# Nanobody substitutions against EsaB/YukD

The target is the secretion accessory protein EsaB/YukD from Bacillales.

Target sequence: MENKHINVTVDFSEWQENAIYDLRIPAHQPVRQLIVNLAETLGLSQRLSEHQRFVIKISNKSMVVSDDELLLNHDVTDGDILVIQA

Starting nanobody, numbered sequentially along the chain: AVQLQASGGGFVQPGGSLRLSCAASGFTFGSSYMGWFRQAPGKEREFVSAIDWEGSDTYYADSVKGRFTISRDNSKNTVYLQMNSLRAEDTATYYCARITEDDFNPDDDFDVIIVWGQGTQVTVSS

This is the structural model for those sequences.
């Protein structure tokens, strides 16, 4: 599986007010691991729990990615807006 | 929350100089690689420079080597880019970035997360 990065807006507003970030992220990781890594990187890890399940909503494309999937396997591209929902 | 704010851009004539600053907050600055990227209209954001957490290793794109100098002041949570001998092709929005790799290599495409700051405009025109 080829390593791929995308430049996206990631919206953690559900977790913290105005937690919206422009990021370059790997698209080949399982979404759950990606969200954990992003939360740690952005100082939001206080909202993580062992049993937390996540969903990524691609708000500009009306598309949803489950936390056991890969972004690479979906039509998620540069400039997309990813809303992190728990 | 992580915040990165670049400043110090402006209009400058070719051959001139500017010094960019990036104020950072919301993460452990002294244990993070920092970088500068730039984006001209209609082009992809491109790497300019990076610096390790203590400032001992620095990295530059070939197009800026010898003209640009990256530095950091960990007591002020600030990274700088000194730009000398500016050229028209240096015109771009410049972005400060946090890079989550311990031994960043701009030629390698690891599982790296880059956090983009807000940019500052540099315009080099006669």
């Amino acid at each position: 599986m080829e390593n791929k990065h995308i430049n996206v807006t990631v919206d953690f507003s559900e977790w913290q007010e105005n937690a919206i970030y422009d990021l370059r992220i790997p698209a080949h990781q399982p979404v759950r691991q990606l969200i954990v890594n992003l939360a740690e990187t952005l100082g939001l890890s206080q909202r993580l729990s062992e049993h937390q399940r996540f969903v990524i909503k691609i708000s500009n494309k009306s598309m949803v990615v489950s936390d056991d999937e890969l972004l690479l396997n979906h039509d998620v591209t540069d400039g997309d807006i990813l809303v992190i929902q728990a | 929350a992580v915040q990165l704010q670049a400043s110090g851009g402006g209009f400058v004539q070719p051959g001139g100089s500017l010094r960019l600053s990036c104020a950072a907050s919301g993460f452990t600055f002294g244990s993070s690689y920092m970088g500068w990227f730039r984006q001209a209209p209609g082009k992809e954001r491109e790497f300019v420079s990076a610096i390790d957490w203590e400032g001992s290793d620095t990295y530059y794109a070939d197009s800026v080597k010898g003209r640009f100098t990256i530095s950091r002041d960990n007591s002020k949570n600030t990274v700088y880019l000194q730009m000398n001998s500016l050229r028209a092709e240096d015109t771009a929005t410049y972005y400060c970035a946090r890079i989550t790799e311990d031994d960043f290599n701009p030629d390698d495409d690891f599982d790296v997360i880059i956090v983009w700051g807000q940019g500052t405009q540099v315009t080099v025109s006669s």

All structures and binding outcomes described here come from computation, and none is a measurement.

## W53D

What happens when aspartate replaces the tryptophan at position 53 in the binder's CDR2?

Predicted binding is improved, and this mutant becomes the parent sequence, on which further substitutions are made. A large aromatic side chain gives way to a small acidic one, but neither makes lasting contact with the target, so the contacts do not explain the gain.

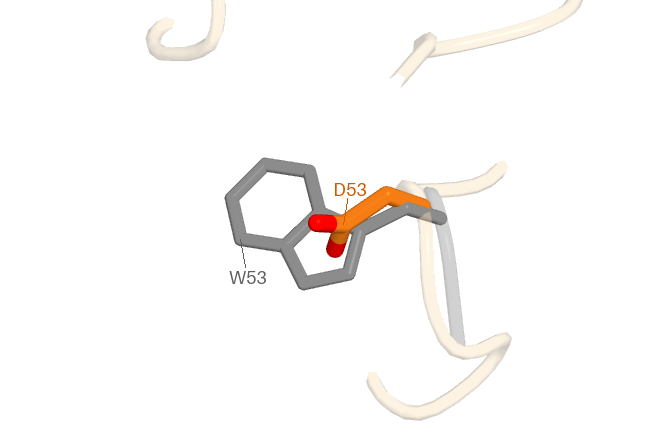
W53D is shown with the old side chain in gray and the new in orange; target residues, blue in the close-ups, are too distant to appear here. Throughout, dashed lines are the polar contacts of just the one model drawn; only those that persist from model to model count as bonds in the text.

## D109G

What does glycine do in place of the aspartate at CDR3 position 109?

Predicted binding is sharply reduced, and the parent sequence stays as it is. D109 rests against target N3 and forms a backbone hydrogen bond with it, whereas G109 has no stable partner. Removing the side chain may cost that packing and also loosen the loop.

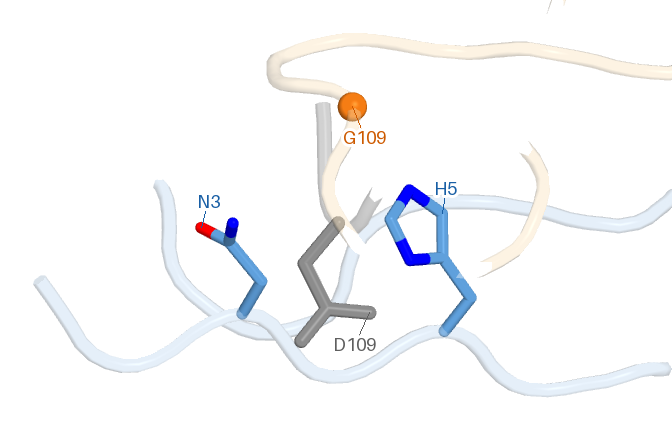
D109G is shown with target N3 and H5.

## D109S

How does serine fare at the same position?

It leaves predicted binding essentially unchanged and is not carried forward. The contacts with target N3 are replaced by a backbone hydrogen bond to target H5. That new bond, which the glycine mutant lacks, may offset the loss.

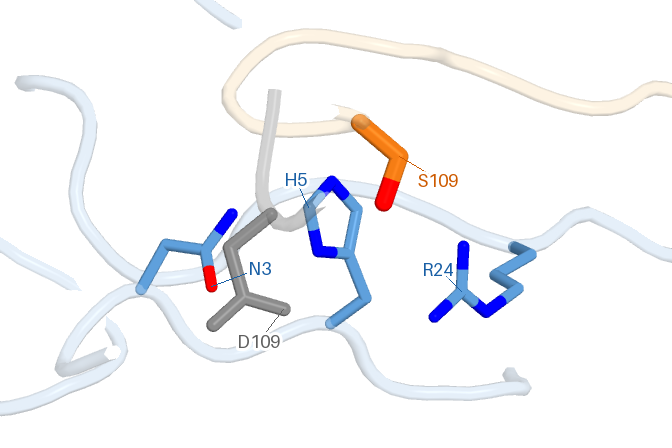
D109S appears alongside target N3, H5 and R24.

## I113S

What follows from exchanging isoleucine 113 in CDR3 for serine?

The modelled interface deteriorates severely, so isoleucine is kept. I113 lies against N37 and L38 on a target helix, while the serine mutant cannot be placed reliably on the target. A short polar side chain probably cannot supply the same nonpolar packing.

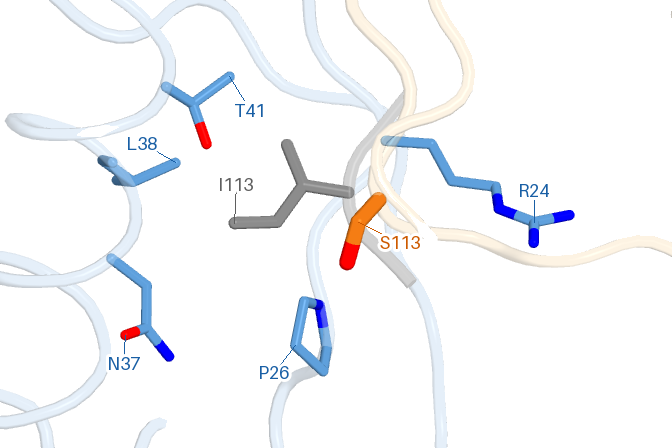
I113S is overlaid on the parent's pose, with target R24, P26, N37, L38 and T41.

## T100L

How does leucine compare with threonine at position 100, early in CDR3?

Leucine is computed to be highly unfavorable and is dropped. T100 touches target T41 on the same helix, and with leucine the binder's placement becomes uncertain. The larger side chain may not fit a space that suits compact threonine.

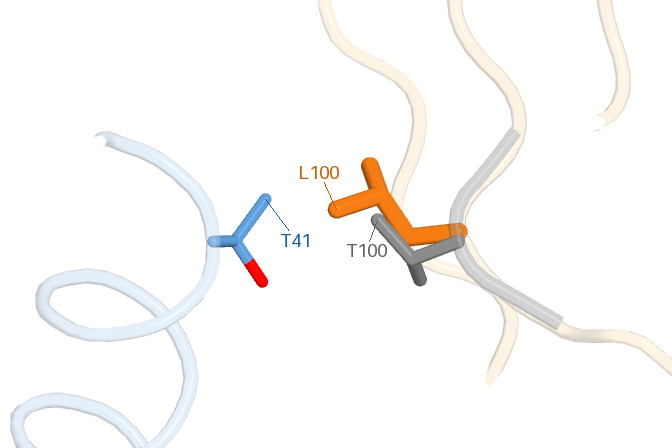
T100L is shown beside target T41.

## I113H

What is the effect of histidine at binder position 113?

Predicted binding is greatly reduced, and the parent sequence retains I113. Where isoleucine fits against target N37 and L38, histidine yields no dependable model of the complex. Together with the serine mutant, this suggests that the helix calls for an aliphatic partner.

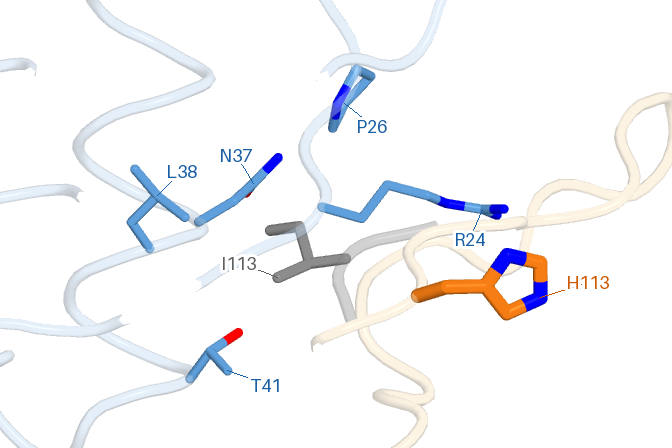
I113H is superimposed on the parent's pose near target R24, P26, N37, L38 and T41.

## I114W

What if the next CDR3 residue, I114, becomes tryptophan?

The modelled interface deteriorates markedly, and the substitution is discarded. I114 pairs its backbone with that of R24 in a target strand and also leans against that residue. The mutant has no well-defined binding position, perhaps because the bulky indole keeps the backbones from lining up.

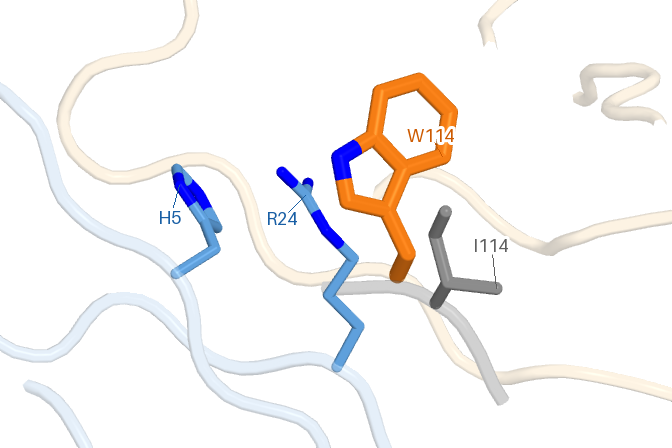
I114W is drawn with target H5 and R24.

## F110P

How does the design respond to proline in place of F110 in CDR3?

The modelled interface improves, making W53D + F110P the parent sequence. F110 forms a backbone hydrogen bond to target H5. P110 keeps it, adds another to target H28 and settles against target N3. Proline restricts the backbone and may hold the loop in a shape suited to these partners.

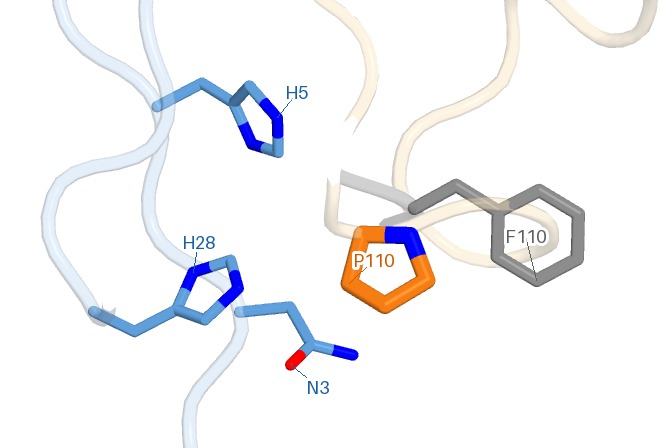
F110P is shown among target N3, H5 and H28.

## D111H

What comes of replacing the neighboring CDR3 aspartate, D111, with histidine?

Predicted binding is about the same, and D111 stays. Aspartate hydrogen-bonds to H28 and Q29 in a target loop, while histidine only grazes target H5, P26 and Q29. Binder P110 also loses its bond to H5. The contacts do not explain why these losses cost so little.

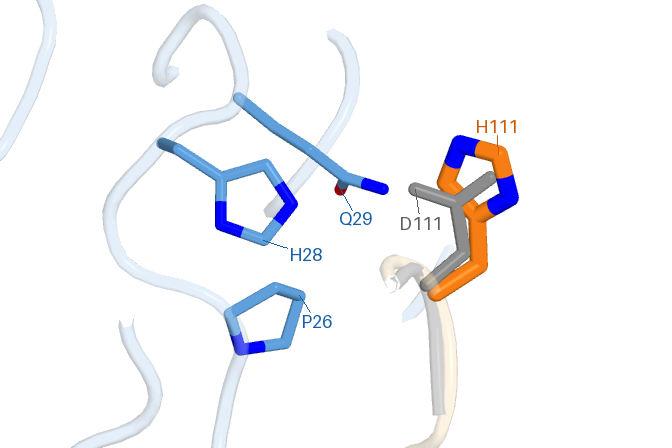
D111H appears with target P26, H28 and Q29.

## R98Y

What does tyrosine do in place of R98 at the base of CDR3?

The substitution is computed to be favorable, and the parent sequence becomes W53D + R98Y + F110P. R98 donates a hydrogen bond to the backbone of target T41, yet Y98 has no persistent target contact. The contacts therefore leave the gain unexplained, though tyrosine might support the loop's own structure.

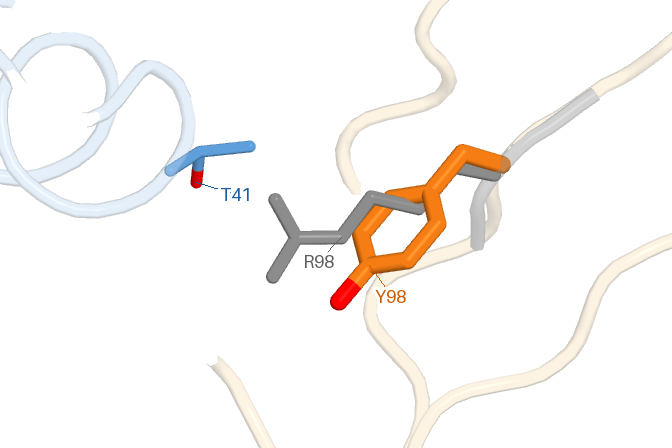
R98Y is drawn with target T41.

## I114D

How does an aspartate fare at binder position 114?

Predicted binding is reduced drastically, so I114 remains. A negative charge might seem a natural match for target R24, but isoleucine's packing and backbone pairing there give way to a complex that cannot be modelled with confidence. Taken with the tryptophan mutant, this points to a need for a moderately sized nonpolar residue that favors a strand conformation.

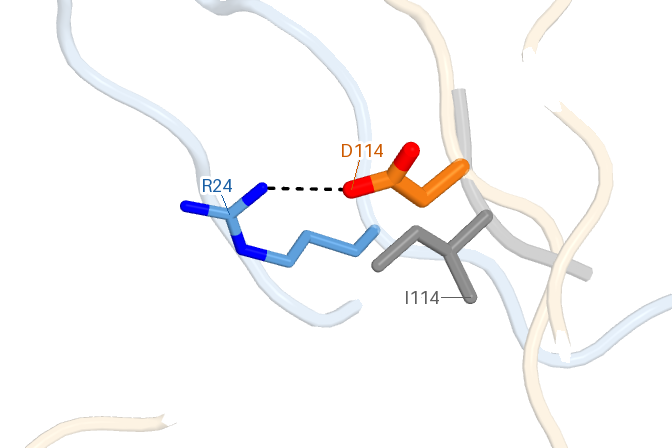
I114D is shown next to target R24.

## D107Y

What happens when D107, in the middle of CDR3, becomes tyrosine?

Predicted binding is effectively unchanged, and the parent sequence is kept. Neither residue engages the target consistently, which may be why such different side chains perform alike.

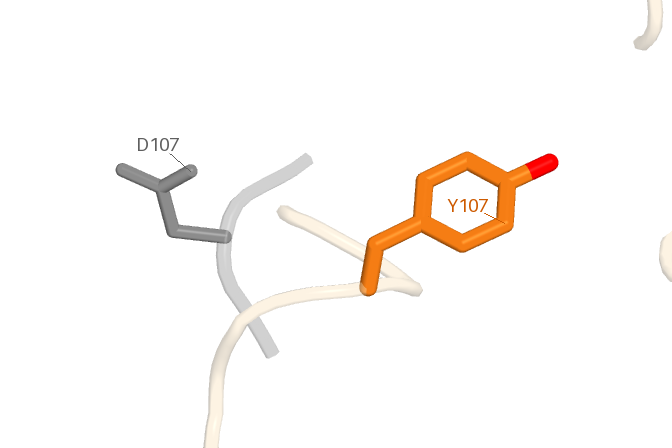
D107Y is shown with the parent laid onto the mutant's pose and no target residue near enough to draw.

## V112W

How does tryptophan compare with valine at CDR3 position 112?

The modelled interface deteriorates, and valine is retained. V112 sits against target H5 and makes a backbone hydrogen bond to it, whereas W112 merely brushes target H5, R24 and P26. Binder P110 also loses its packing with target N3 and its bond to H28, suggesting that the large ring displaces the adjoining loop.

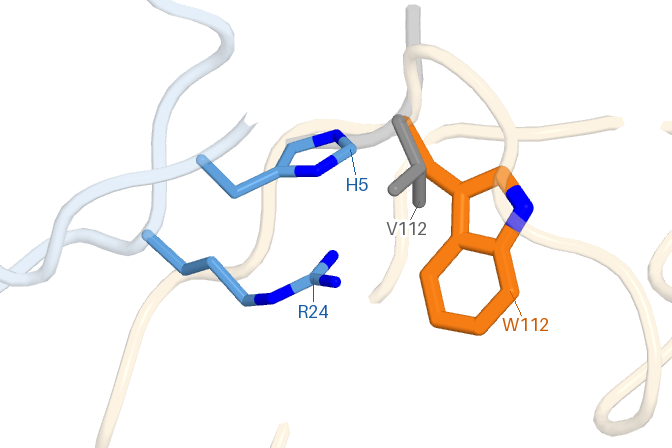
V112W appears beside target H5 and R24.

## D111K

What is the effect of reversing the charge at binder position 111?

Lysine is computed to be unfavorable and is not adopted. Aspartate's hydrogen bonds to target H28 and Q29 give way to glancing contact with P26 and Q29. Binder P110 gains packing against target H28 but loses its contact with N3 and its bond to H5. Histidine gives up the same aspartate bonds at no clear cost, so lysine's charge or the wider loop shift is the likelier cause.

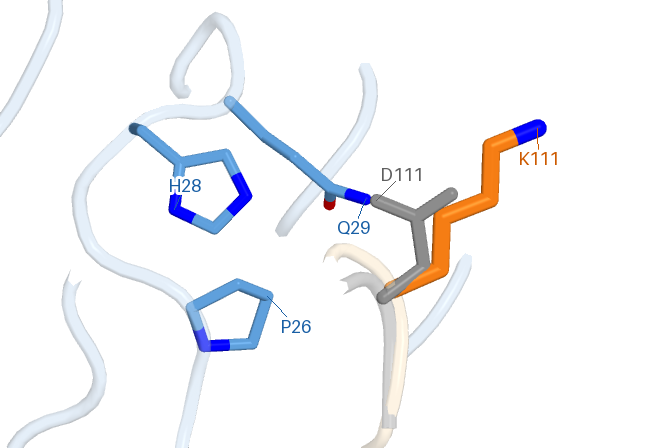
D111K is drawn with target P26, H28 and Q29.

## I113H with R98Y + F110P present

How does histidine at binder position 113 behave in the current parent sequence?

Once again predicted binding is greatly reduced, and isoleucine stays. I113 still nestles against target N37 and L38, and the mutant again finds no convincing placement. The intervening substitutions do not appear to relax the demands on this position.

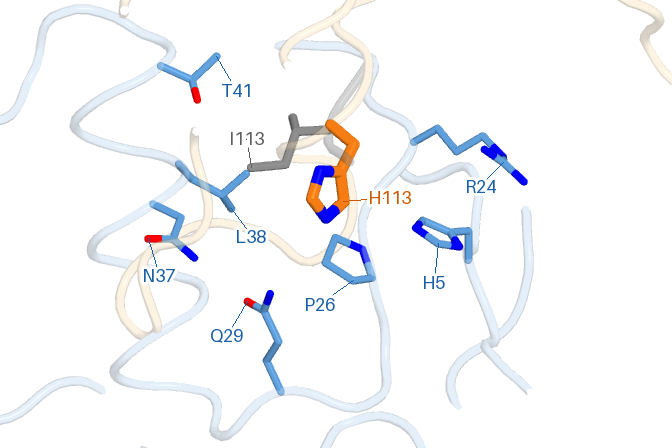
I113H is laid onto the parent's pose, with target residues including N37, L38 and T41.

## V115N

What follows when asparagine replaces V115 at the end of CDR3?

The modelled interface deteriorates badly, and the mutant is set aside. V115 makes hydrophobic contact with L23 in the target strand, while asparagine leaves the binding geometry unresolved. A polar amide facing leucine would probably give up water without gaining a hydrogen-bond partner.

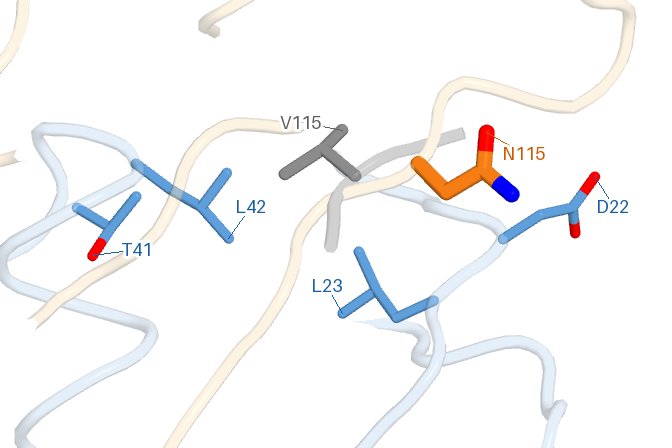
V115N is shown with target D22, L23, T41 and L42.

## P110W

What if the proline at binder position 110 becomes tryptophan?

Predicted binding is reduced, so proline is kept. W110 preserves the backbone hydrogen bond to target H5 but lacks proline's contacts with N3 and H28, and binder V112 loses its bond and packing with H5. Both aromatic residues tried here trail proline, suggesting that loop shape matters more than side-chain area.

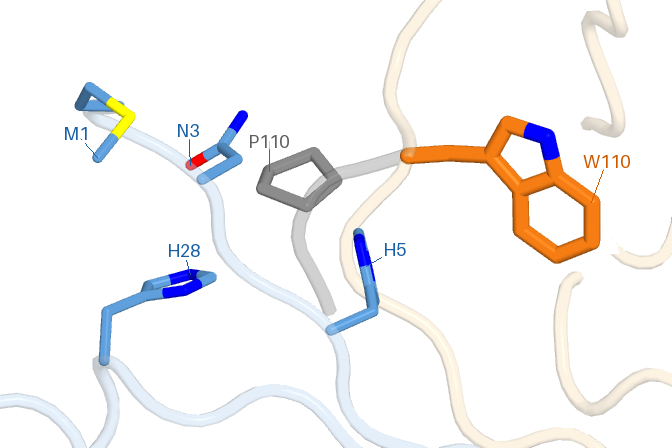
P110W appears with target M1, N3, H5 and H28.

## D109G with R98Y + F110P present

What does glycine at binder position 109 do in the current parent sequence?

This time predicted binding is improved, and the substitution is carried forward. D109 now only skims target H5, whereas G109 forms a backbone hydrogen bond to it. Binder D108 gains packing against target H5 and R24, plus a salt bridge with R24. In exchange, binder P110 loses contact with target N3, and binder D111 its bond to target H28.

Glycine next to proline may let the loop turn so that D108 reaches the target. However, both R98Y and F110P have been added since the earlier glycine mutant, so neither alone can be credited with the reversal.

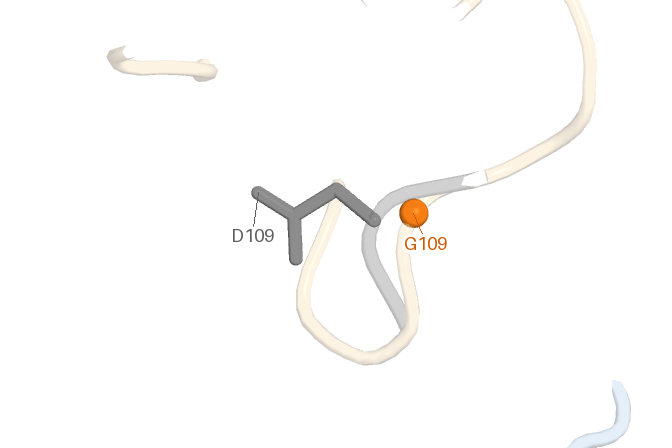
D109G is shown with no target residue close enough to draw.

## The final design

The best design is W53D + R98Y + D109G + F110P. Its predicted binding is greatly improved over the start, and its interface is modelled with confidence.

Final sequence: AVQLQASGGGFVQPGGSLRLSCAASGFTFGSSYMGWFRQAPGKEREFVSAIDDEGSDTYYADSVKGRFTISRDNSKNTVYLQMNSLRAEDTATYYCAYITEDDFNPDDGPDVIIVWGQGTQVTVSS

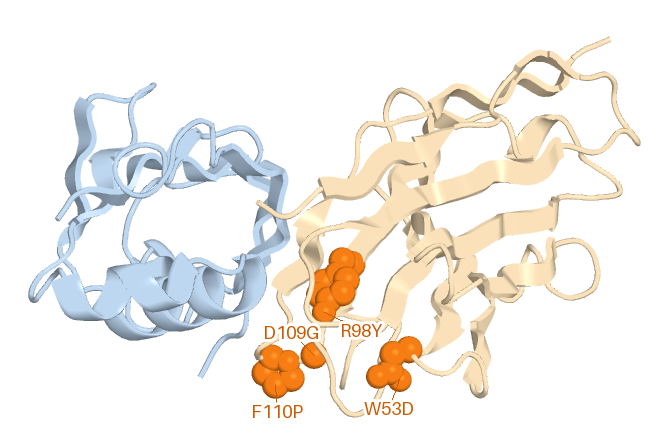
The whole final complex shows the target in pale blue, the binder in pale orange and the side chains that differ from the start as orange spheres.

## What this target wants from a binder

The predictions favor a binder whose residues 113 to 116 lie along the target's D22–R24 strand and against the nearby helix. Binder I113 meets target N37 and L38, I114 pairs with target R24, and V115 covers target L23. Framework W116, never varied, extends the backbone pairing to target D22 and hydrogen-bonds to N7. Branched aliphatic side chains are preferred at 113 to 115, and threonine over leucine at 100, facing target T41.

In the preceding loop, the models favor an acidic D108 near target R24, proline at 110 and a compact valine at 112 against target H5. Aspartate at 111 bonds to target Q29, although histidine is tolerated. Glycine at 109 is favored only in the later sequence context.

The choices to avoid, on these predictions, are polar or charged residues at 113 to 115, tryptophan at 110, 112 or 114, leucine at 100 and lysine at 111.